# Reading a nanobody interface on a bacterial ribosomal protein acetyltransferase, one edit at a time

The target is the [ribosomal protein bS18]-alanine N-acetyltransferase from an Acidobacteriota bacterium, possibly one domain of it. Enzymes of this family acetylate the N-terminal alanine of ribosomal protein bS18.

Target sequence: MKTKADLEISDATADDLDAIHTLEVSCFPAPWRRDFFESELQGDSRLHLVARRDGSVVAYVFAMWFFDEMHVNKIAVAESERRKGIADALMDRCLEFARTNGISTVSLEVRQSNSGAQAFYEHLDFEPTYIRPRYYPDGEAAVVMVRHLPW

The binder is a nanobody of 125 residues, numbered here straight along the chain rather than by an antibody scheme.

Starting design: QVQLVESGGGLVQAGGSLRLACIASGRDFVDFSLAWFRQAPGKEREFVAAIMSFSGFQYYGESVKGRFTISRDNAKNTVYLQMNRLKPEDTAVYFCAAIVLFPARPGDPPPEPFWGQGTQVTVSS

Backbone model:
């Protein structure tokens, strides 16, 4: 069954905040507070998307940009919905937005030990650039990954 | 604790040149996109120039395009503004800014821009 056909992707709104924060806490050991998401919804130069299945938020992405550079700050998929192409669909929307808005690079961080996520982003033409030592609370480094878009 | 310290301001005759420098500390310099803004008395802060962290692209305000050049030296944690063919209208306090699109730590939101204290540039006629 193709799971992309069941998804609705749209802009996040304040009504989505509780669902987003619930996913955030379940997905990340150092979650953003709910009021951080609320502040980002009000920010300029932002891209905030949710993916819904049958009216329920199952994934989200929060990104921001400055001139030609965008950073994906948060992307999460509910555990029960993983490996169904949802992260792919959200990232496709981010990259399409970047292309149409004159953005030349998109960046993000991944745990150095998370080879699966790194392979996923490499499939999307992201490349590792440098590490941030001791970035995560447990002392693990982050790999900064960047995709260059043609312009 | 990001700190930005500007230098190189001063008094110069119209048609002259100045080079501003801004030294950054507190976070990895390569993470910053760097910008110069200026504020003349009684006016709003105006964008002057920016140099991007990953692309290296340079952006300029219309009033300075062709006269000013932004550059960076990552080895010295320094961003420069070369100002040529200065005009009295360029008189302002010049501020260095550092922009980072991502948090210092995973649990934090992206920070607000970091600002220097400013350096005065005065262009006499």
């Amino acid at each position: 069954m193709k799971t992309k056909a069941d998804l609705e992707i749209s802009d996040a709104t304040a009504d989505d905040l509780d669902a987003i924060h619930t996913l955030e806490v379940s997905c990340f050991p150092a979650p953003w507070r709910r009021d951080f998401f609320e502040s980002e919804l009000q920010g300029d130069s932002r891209l905030h998307l949710v993916a819904r299945r049958d009216g329920s938020v199952v994934a989200y992405v929060f990104a921001m940009w400055f001139f030609d550079e965008m950073h994906v700050n948060k992307i999460a998929v509910a555990e029960s919905e993983r490996r169904k192409g949802i992260a792919d669909a959200l990232m496709d929307r981010c990259l399409e937005f970047a292309r149409t808005n004159g953005i030349s690079t998109v960046s993000l961080e991944v745990r150095q030990s998370n080879s699966g996520a790194q392979a996923f982003y490499e499939h999307l033409d992201f490349e590792p650039t440098y590490i941030r030592p001791r970035y995560y609370p447990d002392g693990e480094a982050a790999v900064v990954m960047v995709r260059h878009l043609p312009w | 604790q990001v700190q930005l310290v500007e230098s190189g301001g001063g008094l110069v005759q119209a048609g002259g040149s100045l080079r501003l420098a801004c030294i950054a500390s507190g976070r990895d310099f390569v993470d910053f996109s760097l910008a110069w803004f200026r504020q003349a008395p009684g006016k709003e802060r105006e964008f002057v120039a920016a140099i991007m962290s990953f692309s290296g692209f340079q952006y300029y305000g219309e009033s300075v395009k062709g006269r000013f050049t932004i550059s960076r030296d990552n080895a010295k944690n320094t961003v420069y503004l070369q100002m040529n063919r200065l005009k009295p209208e360029d008189t302002a306090v010049y501020f260095c800014a550092a922009i980072v699109l991502f948090p210092a730590r995973p649990g934090d939101p992206p920070p607000e821009p970091f600002w220097g204290q400013g350096t005065q540039v005065t262009v006499s006629s």

Nothing here was measured: the structures, the contacts and the effects of every edit are computed, and whether any of these designs really binds is unknown.

## The site and the starting interface

The site mixes greasy and charged surface. The target's Phe66 and Phe67 sit beside Asp68 and Glu69, with Met64 and Trp65 close by in sequence. Trp32, Phe36 and Glu40 form another patch, Tyr135 and Tyr136 a third, and Arg132 adds positive charge.

In the starting model, the nanobody's CDR2 covered the Phe66 to Glu69 stretch, using Met52, Ser53, Phe54, Ser55 and Tyr59. Its long CDR3 reached the rest: Leu101 lay on Met64 and Trp65, Phe102 on His71 and Arg132, and the proline-rich stretch from Pro103 to Pro110 ran past Tyr135, Trp32 and Phe36. Each step below is compared with the baseline, meaning the best design so far.

## CDR2 over Phe66 and Glu69

Step 1 was Ser53 to Ala, in CDR2. Predicted binding was essentially unchanged, and the baseline stayed as it was. Ser53 made two kinds of hydrogen bond to the target's Glu69, one from its backbone and one from its side chain. Alanine has no hydroxyl, so only the backbone bond remained. The side-chain bond probably added little here, since the model lost nothing clear without it.

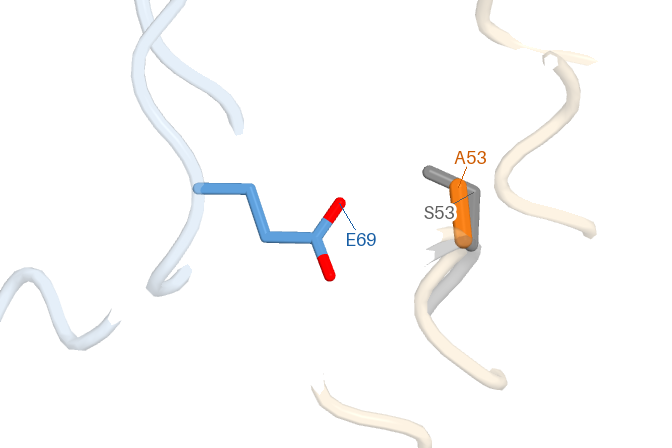
Ser53 to Ala beside the target's Glu69, with the old side chain in gray, the new one in orange and the target in blue. In every panel, a dashed line is a polar contact in that particular model; the text counts only contacts that most of the models share.

Step 2 paired Met52 to Leu in CDR2 with Pro110 to Gly late in CDR3. The double mutant was much less likely to bind, by the model, and was dropped. Met52 had lain against Phe66, Phe67 and Glu69, while Pro110 had touched Trp32, Glu40, Met64 and Asn73. With both changed, the model no longer placed the nanobody with confidence, so there are no new contacts to compare. Glycine is more flexible than proline and has no side chain to pack, which may have hurt, but the two edits can't be separated.

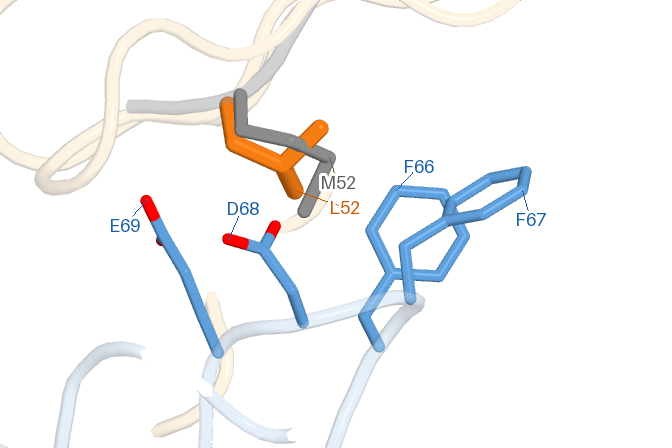
Met52 to Leu, near the target's Phe66, Phe67, Asp68 and Glu69.

## The CDR3 turn beside Tyr135

Step 3 changed two neighbors in CDR3, Pro103 to Ala and Ala104 to Tyr. The pair ranked higher than the baseline and replaced it, so later steps carry Ala103 and Tyr104. The contacts offer little explanation. Residue 103 kept its backbone hydrogen bond to the target's Tyr135, and residue 104 only grazed Tyr135 both before and after, despite the much larger side chain. Which edit helped, or whether both did, is left open.

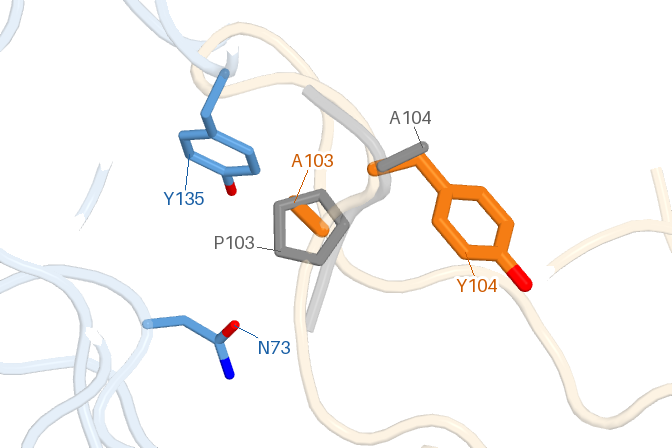
Pro103 to Ala and Ala104 to Tyr, near the target's Asn73 and Tyr135.

Step 4 was Pro106 to Arg, a little further along the same loop. Predicted binding came out about level, and the baseline was kept. Pro106 had packed on Tyr135 and Tyr136 and made a backbone hydrogen bond to Trp32. Arginine kept the packing on both tyrosines but exchanged the Trp32 bond for a backbone-to-backbone one with Tyr135. It also brought its positive charge close to the target's Lys74, and Phe54 lost its contact with Tyr130. The retained tyrosine packing and the new bond may have offset the unfavorable charge.

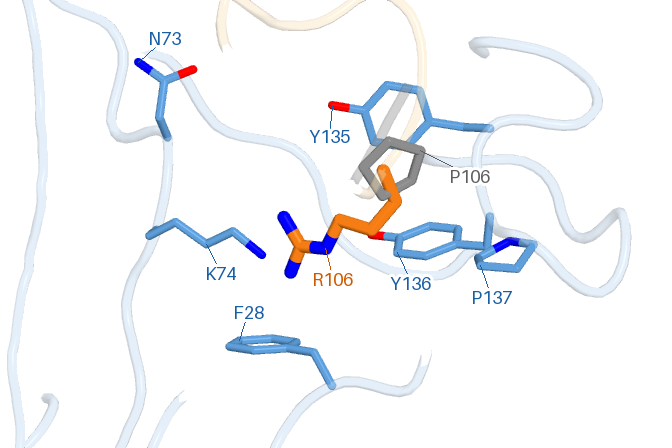
Pro106 to Arg, with the target's Phe28, Asn73, Lys74, Tyr135, Tyr136 and Pro137.

## CDR2 and CDR3 edited together

Step 5 combined Ser53 to Lys in CDR2 with Asp108 to Leu in CDR3. The result ranked far lower, and the baseline stood. Lys53 still bonded to Glu69, now through its backbone, but its positive charge sat near the target's Arg132. At 108, the backbone hydrogen bond to Trp32 disappeared, and leucine merely brushed Phe36. Leu101 also lost its backbone bond to Asn73, and Ser33 its contact with Phe66. Like charges repel, which plausibly contributed, though the damage can't be divided between the two edits.

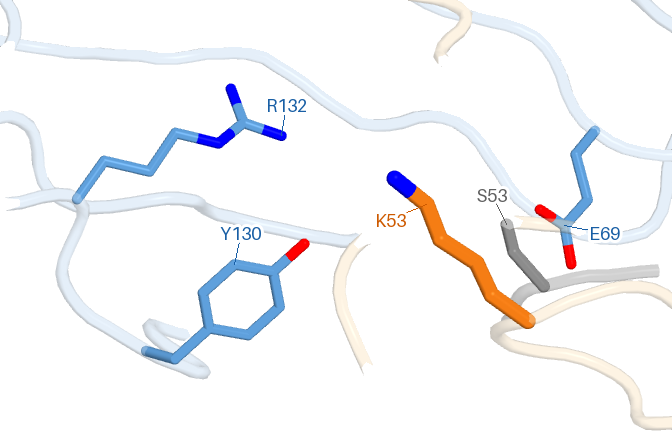
Ser53 to Lys, near the target's Glu69, Tyr130 and Arg132.

Step 6 joined Tyr59 to Ala in CDR2 and Phe102 to Tyr in CDR3. Predicted binding was reduced, so neither edit was carried forward. Tyr59 had packed on Phe67 and Asp68 and hydrogen-bonded to Asp68; alanine kept only some contact with Phe67. Tyr102, by contrast, held on to His71 and Arg132 and gained a hydrogen bond to Arg132. The visible losses are therefore at 59, which makes the small alanine the likelier culprit, but this step alone doesn't prove it.

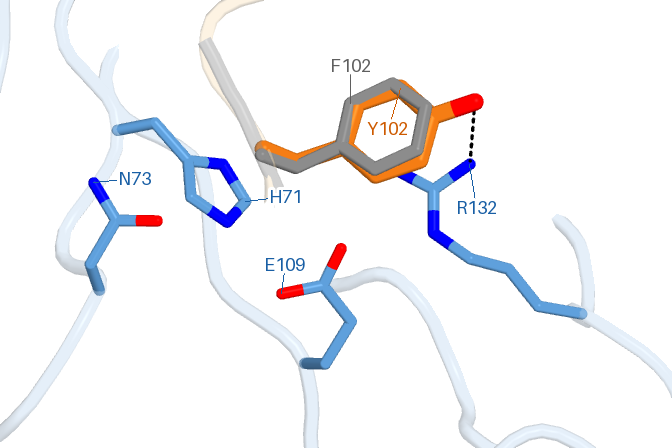
Phe102 to Tyr, near the target's His71, Asn73, Glu109 and Arg132.

Step 7 was Ala50 to Ser, at the start of CDR2. The model saw no real difference, and the baseline remained. Ala50 touched both Phe66 and Phe67, while Ser50 was left with Phe67 alone. Serine is only slightly larger than alanine, though more polar, so the change against this greasy patch was probably too small to matter.

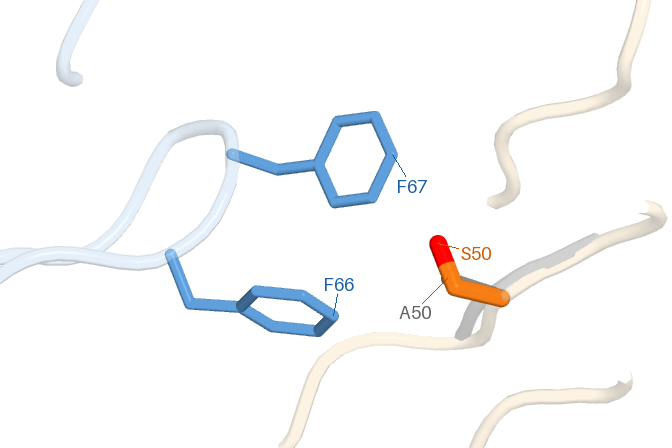
Ala50 to Ser, against the target's Phe66 and Phe67.

Step 8 put Tyr59 to His together with Pro109 to Tyr in CDR3. The double mutant was neither more nor less likely to bind, by the model, and wasn't adopted. His59 retained everything Tyr59 had: packing on Phe67 and Asp68, and the hydrogen bond to Asp68. Tyr109 kept Trp32 and Phe36, then added Glu40 and Met64, including a hydrogen bond to Glu40. Elsewhere, Leu101 let go of Glu69 and Pro110 of Asn73. Those losses may have canceled the gains, so extra contacts didn't translate into a better prediction.

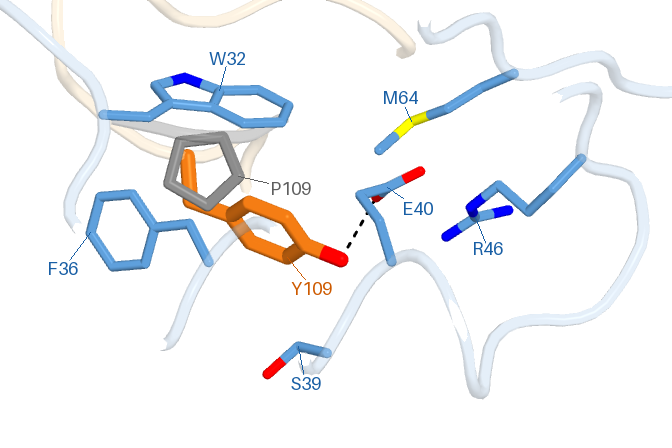
Pro109 to Tyr, with the target's Trp32, Phe36, Ser39, Glu40, Arg46 and Met64.

Step 9 introduced two histidines, Met52 to His and Phe102 to His. It ranked far lower than the baseline, which was retained. His52 lost both Phe66 and Phe67 and kept only Glu69. His102 still packed on His71 and Arg132 and even gained a hydrogen bond to Arg132. Around them, Phe54 and Ser55 lost their backbone bonds to Glu69, and Ser55 its bond to Asp68. A polar ring is a poor stand-in for methionine against two phenylalanines, a likely part of the trouble, though the edits came as a pair.

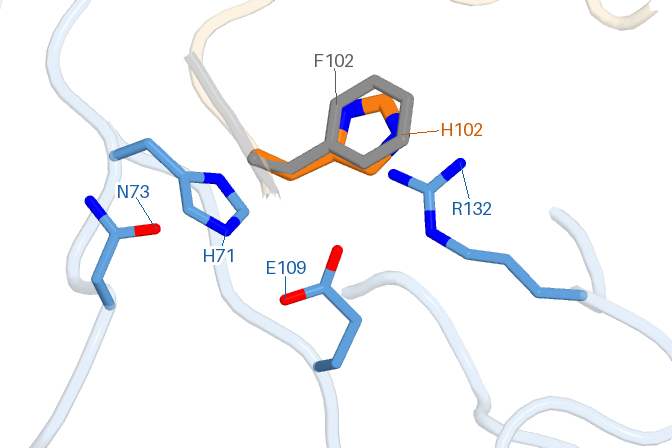
Phe102 to His, near the target's His71, Asn73, Glu109 and Arg132.

## CDR3 between Trp32 and Tyr136

Step 10 was Asp108 to Tyr. Predicted binding held steady, and the baseline did not change. Tyr108 preserved the backbone hydrogen bond to Trp32 and added packing on Phe36, an aromatic partner. Against that, Leu101 lost its backbone bond to Asn73 and Pro110 its contact with Trp32. The new aromatic contact may simply have paid for those losses.

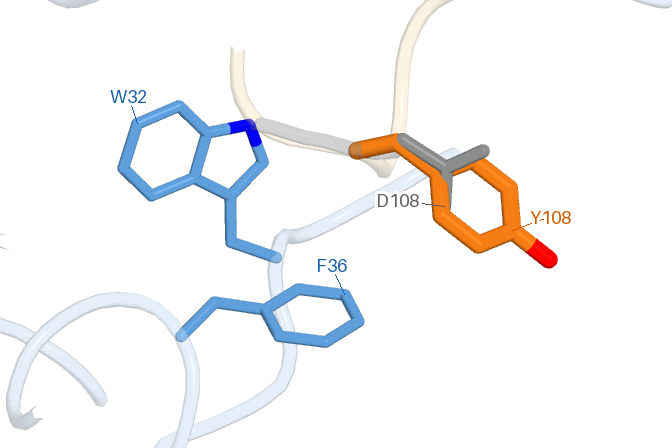
Asp108 to Tyr, near the target's Trp32 and Phe36.

Step 11 returned to position 106 with Pro106 to Asn. This version was less likely to bind, by the model, and was set aside. Asn106 lost the backbone bond to Trp32 and the packing on Tyr135, keeping Tyr136 and picking up Pro137. Arg106 had also given up the Trp32 bond without a clear penalty, but it had kept both tyrosines and bonded to Tyr135. Losing hold of Tyr135 is thus the more plausible reason.

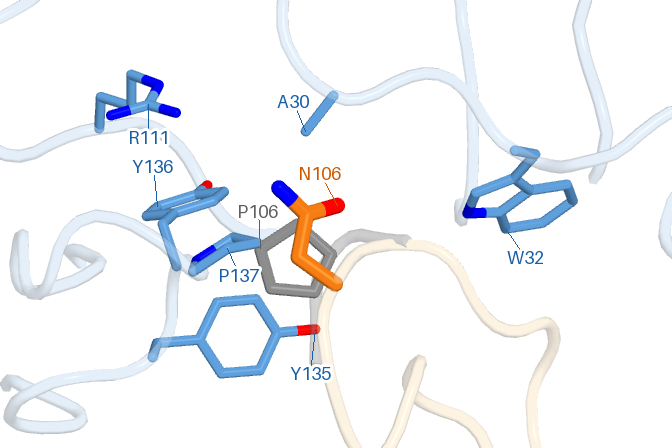
Pro106 to Asn, with the target's Ala30, Trp32, Arg111, Tyr135, Tyr136 and Pro137.

## Leu101 on the Met64 patch, Tyr59 on Phe67

Step 12 was Leu101 to Val in CDR3. This single edit made predicted binding much worse, and the baseline kept its leucine. Leu101 had packed across Met64, Trp65, Phe66, Glu69 and Met70, with a backbone hydrogen bond to Asn73. Val101 reached only Met64 and His71, and its backbone bond moved to His71. Valine is shorter by one carbon, which probably left this greasy patch poorly filled.

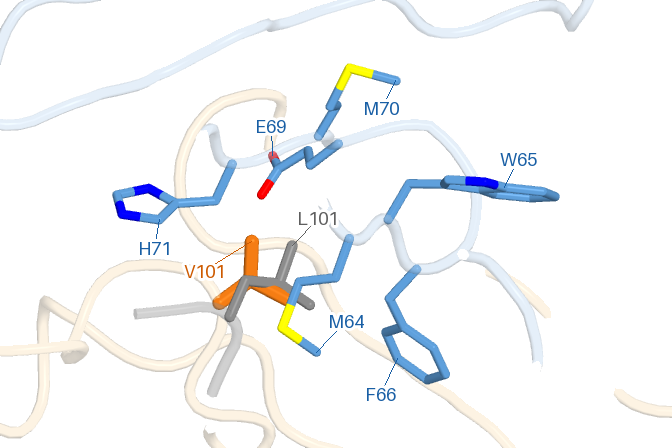
Leu101 to Val, over the target's Met64, Trp65, Phe66, Glu69, Met70 and His71.

Step 13 changed Tyr59 to Ser, this time alone. Predicted binding was reduced, and Tyr59 stayed. Serine kept contact with Phe67 but lost both the packing on Asp68 and the hydrogen bond to it. Like the alanine in step 6, it is too small to replace the ring; the histidine in step 8, which held those contacts, had come without a penalty.

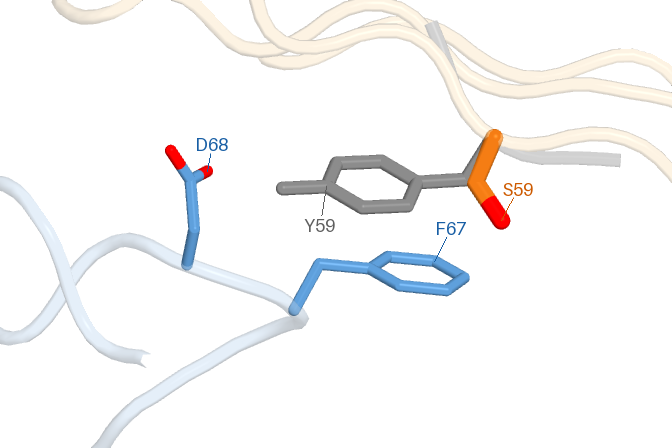
Tyr59 to Ser, near the target's Phe67 and Asp68.

## Arg105 and Gly107 in the CDR3 turn

Step 14 was Arg105 to Ser. The edited design ranked higher and became the new baseline. The contacts don't explain why: residue 105 hardly met Tyr135 in either form. Further away, Phe54 gained His148 but lost Glu69 and Tyr130, Pro109 gained Glu40, and Asp31 lost its hydrogen bond to Tyr130. That is a reshuffling, not an obvious gain.

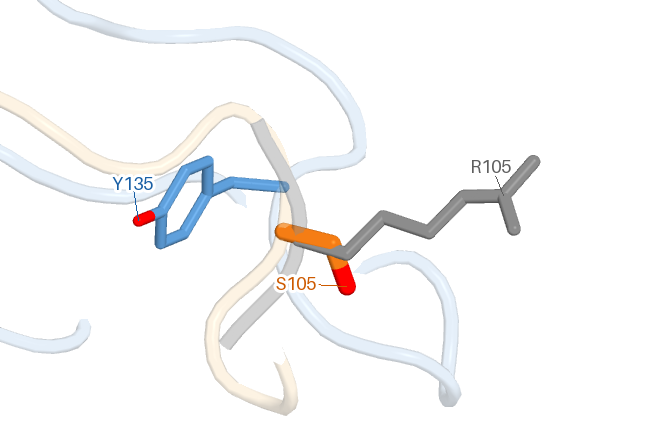
Arg105 to Ser, near the target's Tyr135.

Step 15 was Gly107 to Ala. It made no clear difference to predicted binding, so Gly107 was kept. Glycine had skimmed Ala30, Pro31, Trp32 and Phe36; alanine packed on Ala30 instead. One added methyl group is a small change, and the model treated it as one.

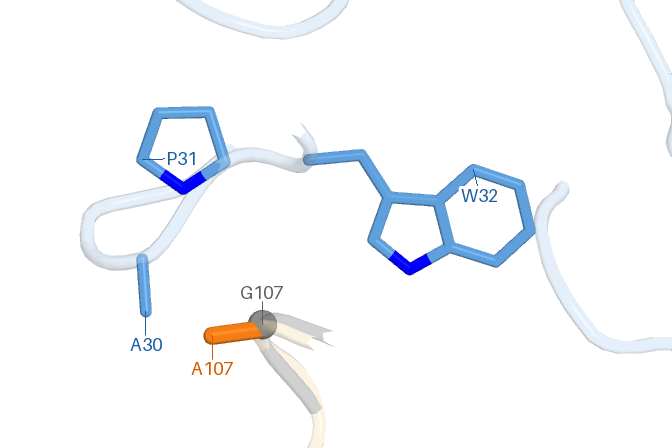
Gly107 to Ala, near the target's Ala30, Pro31 and Trp32.

## The final design

The best design is the baseline from step 14, which differs from the start by Pro103 to Ala, Ala104 to Tyr and Arg105 to Ser. It ranked far higher than the starting design, and its modelled interface is confident.

Final design: QVQLVESGGGLVQAGGSLRLACIASGRDFVDFSLAWFRQAPGKEREFVAAIMSFSGFQYYGESVKGRFTISRDNAKNTVYLQMNRLKPEDTAVYFCAAIVLFAYSPGDPPPEPFWGQGTQVTVSS

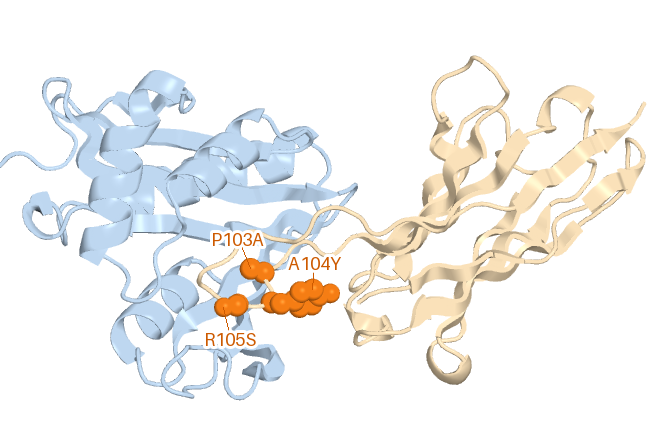
The whole final complex, with the target in pale blue, the binder in pale orange and the side chains that differ from the start as orange spheres.

## What this target wants from a binder

The predictions favor a greasy side chain of the right length at 101, over Met64, Trp65 and Phe66. Leucine served there, and valine alone was costly. Position 59 favors a ring that can both pack on Phe67 and hydrogen-bond to Asp68: tyrosine did so, histidine seemed acceptable alongside another edit, and serine was too small. Methionine at 52 looks important against Phe66 and Phe67, but both replacements were tested with a second edit, so that lesson is tentative.

At 106, the predictions favor a residue that stays on Tyr135 and Tyr136; proline and arginine managed it, asparagine did not. At 108, tyrosine was tolerated with the backbone bond to Trp32 intact, while leucine lost that bond in a poor double mutant. Positions 50, 53 and 107 accepted small changes, though a lysine at 53, near Arg132, is best avoided on present evidence.

The improvements came at 103 to 105, where direct contact barely changed. Counting contacts would not have predicted them, which is a good reason to test the edges of an interface as well as its center.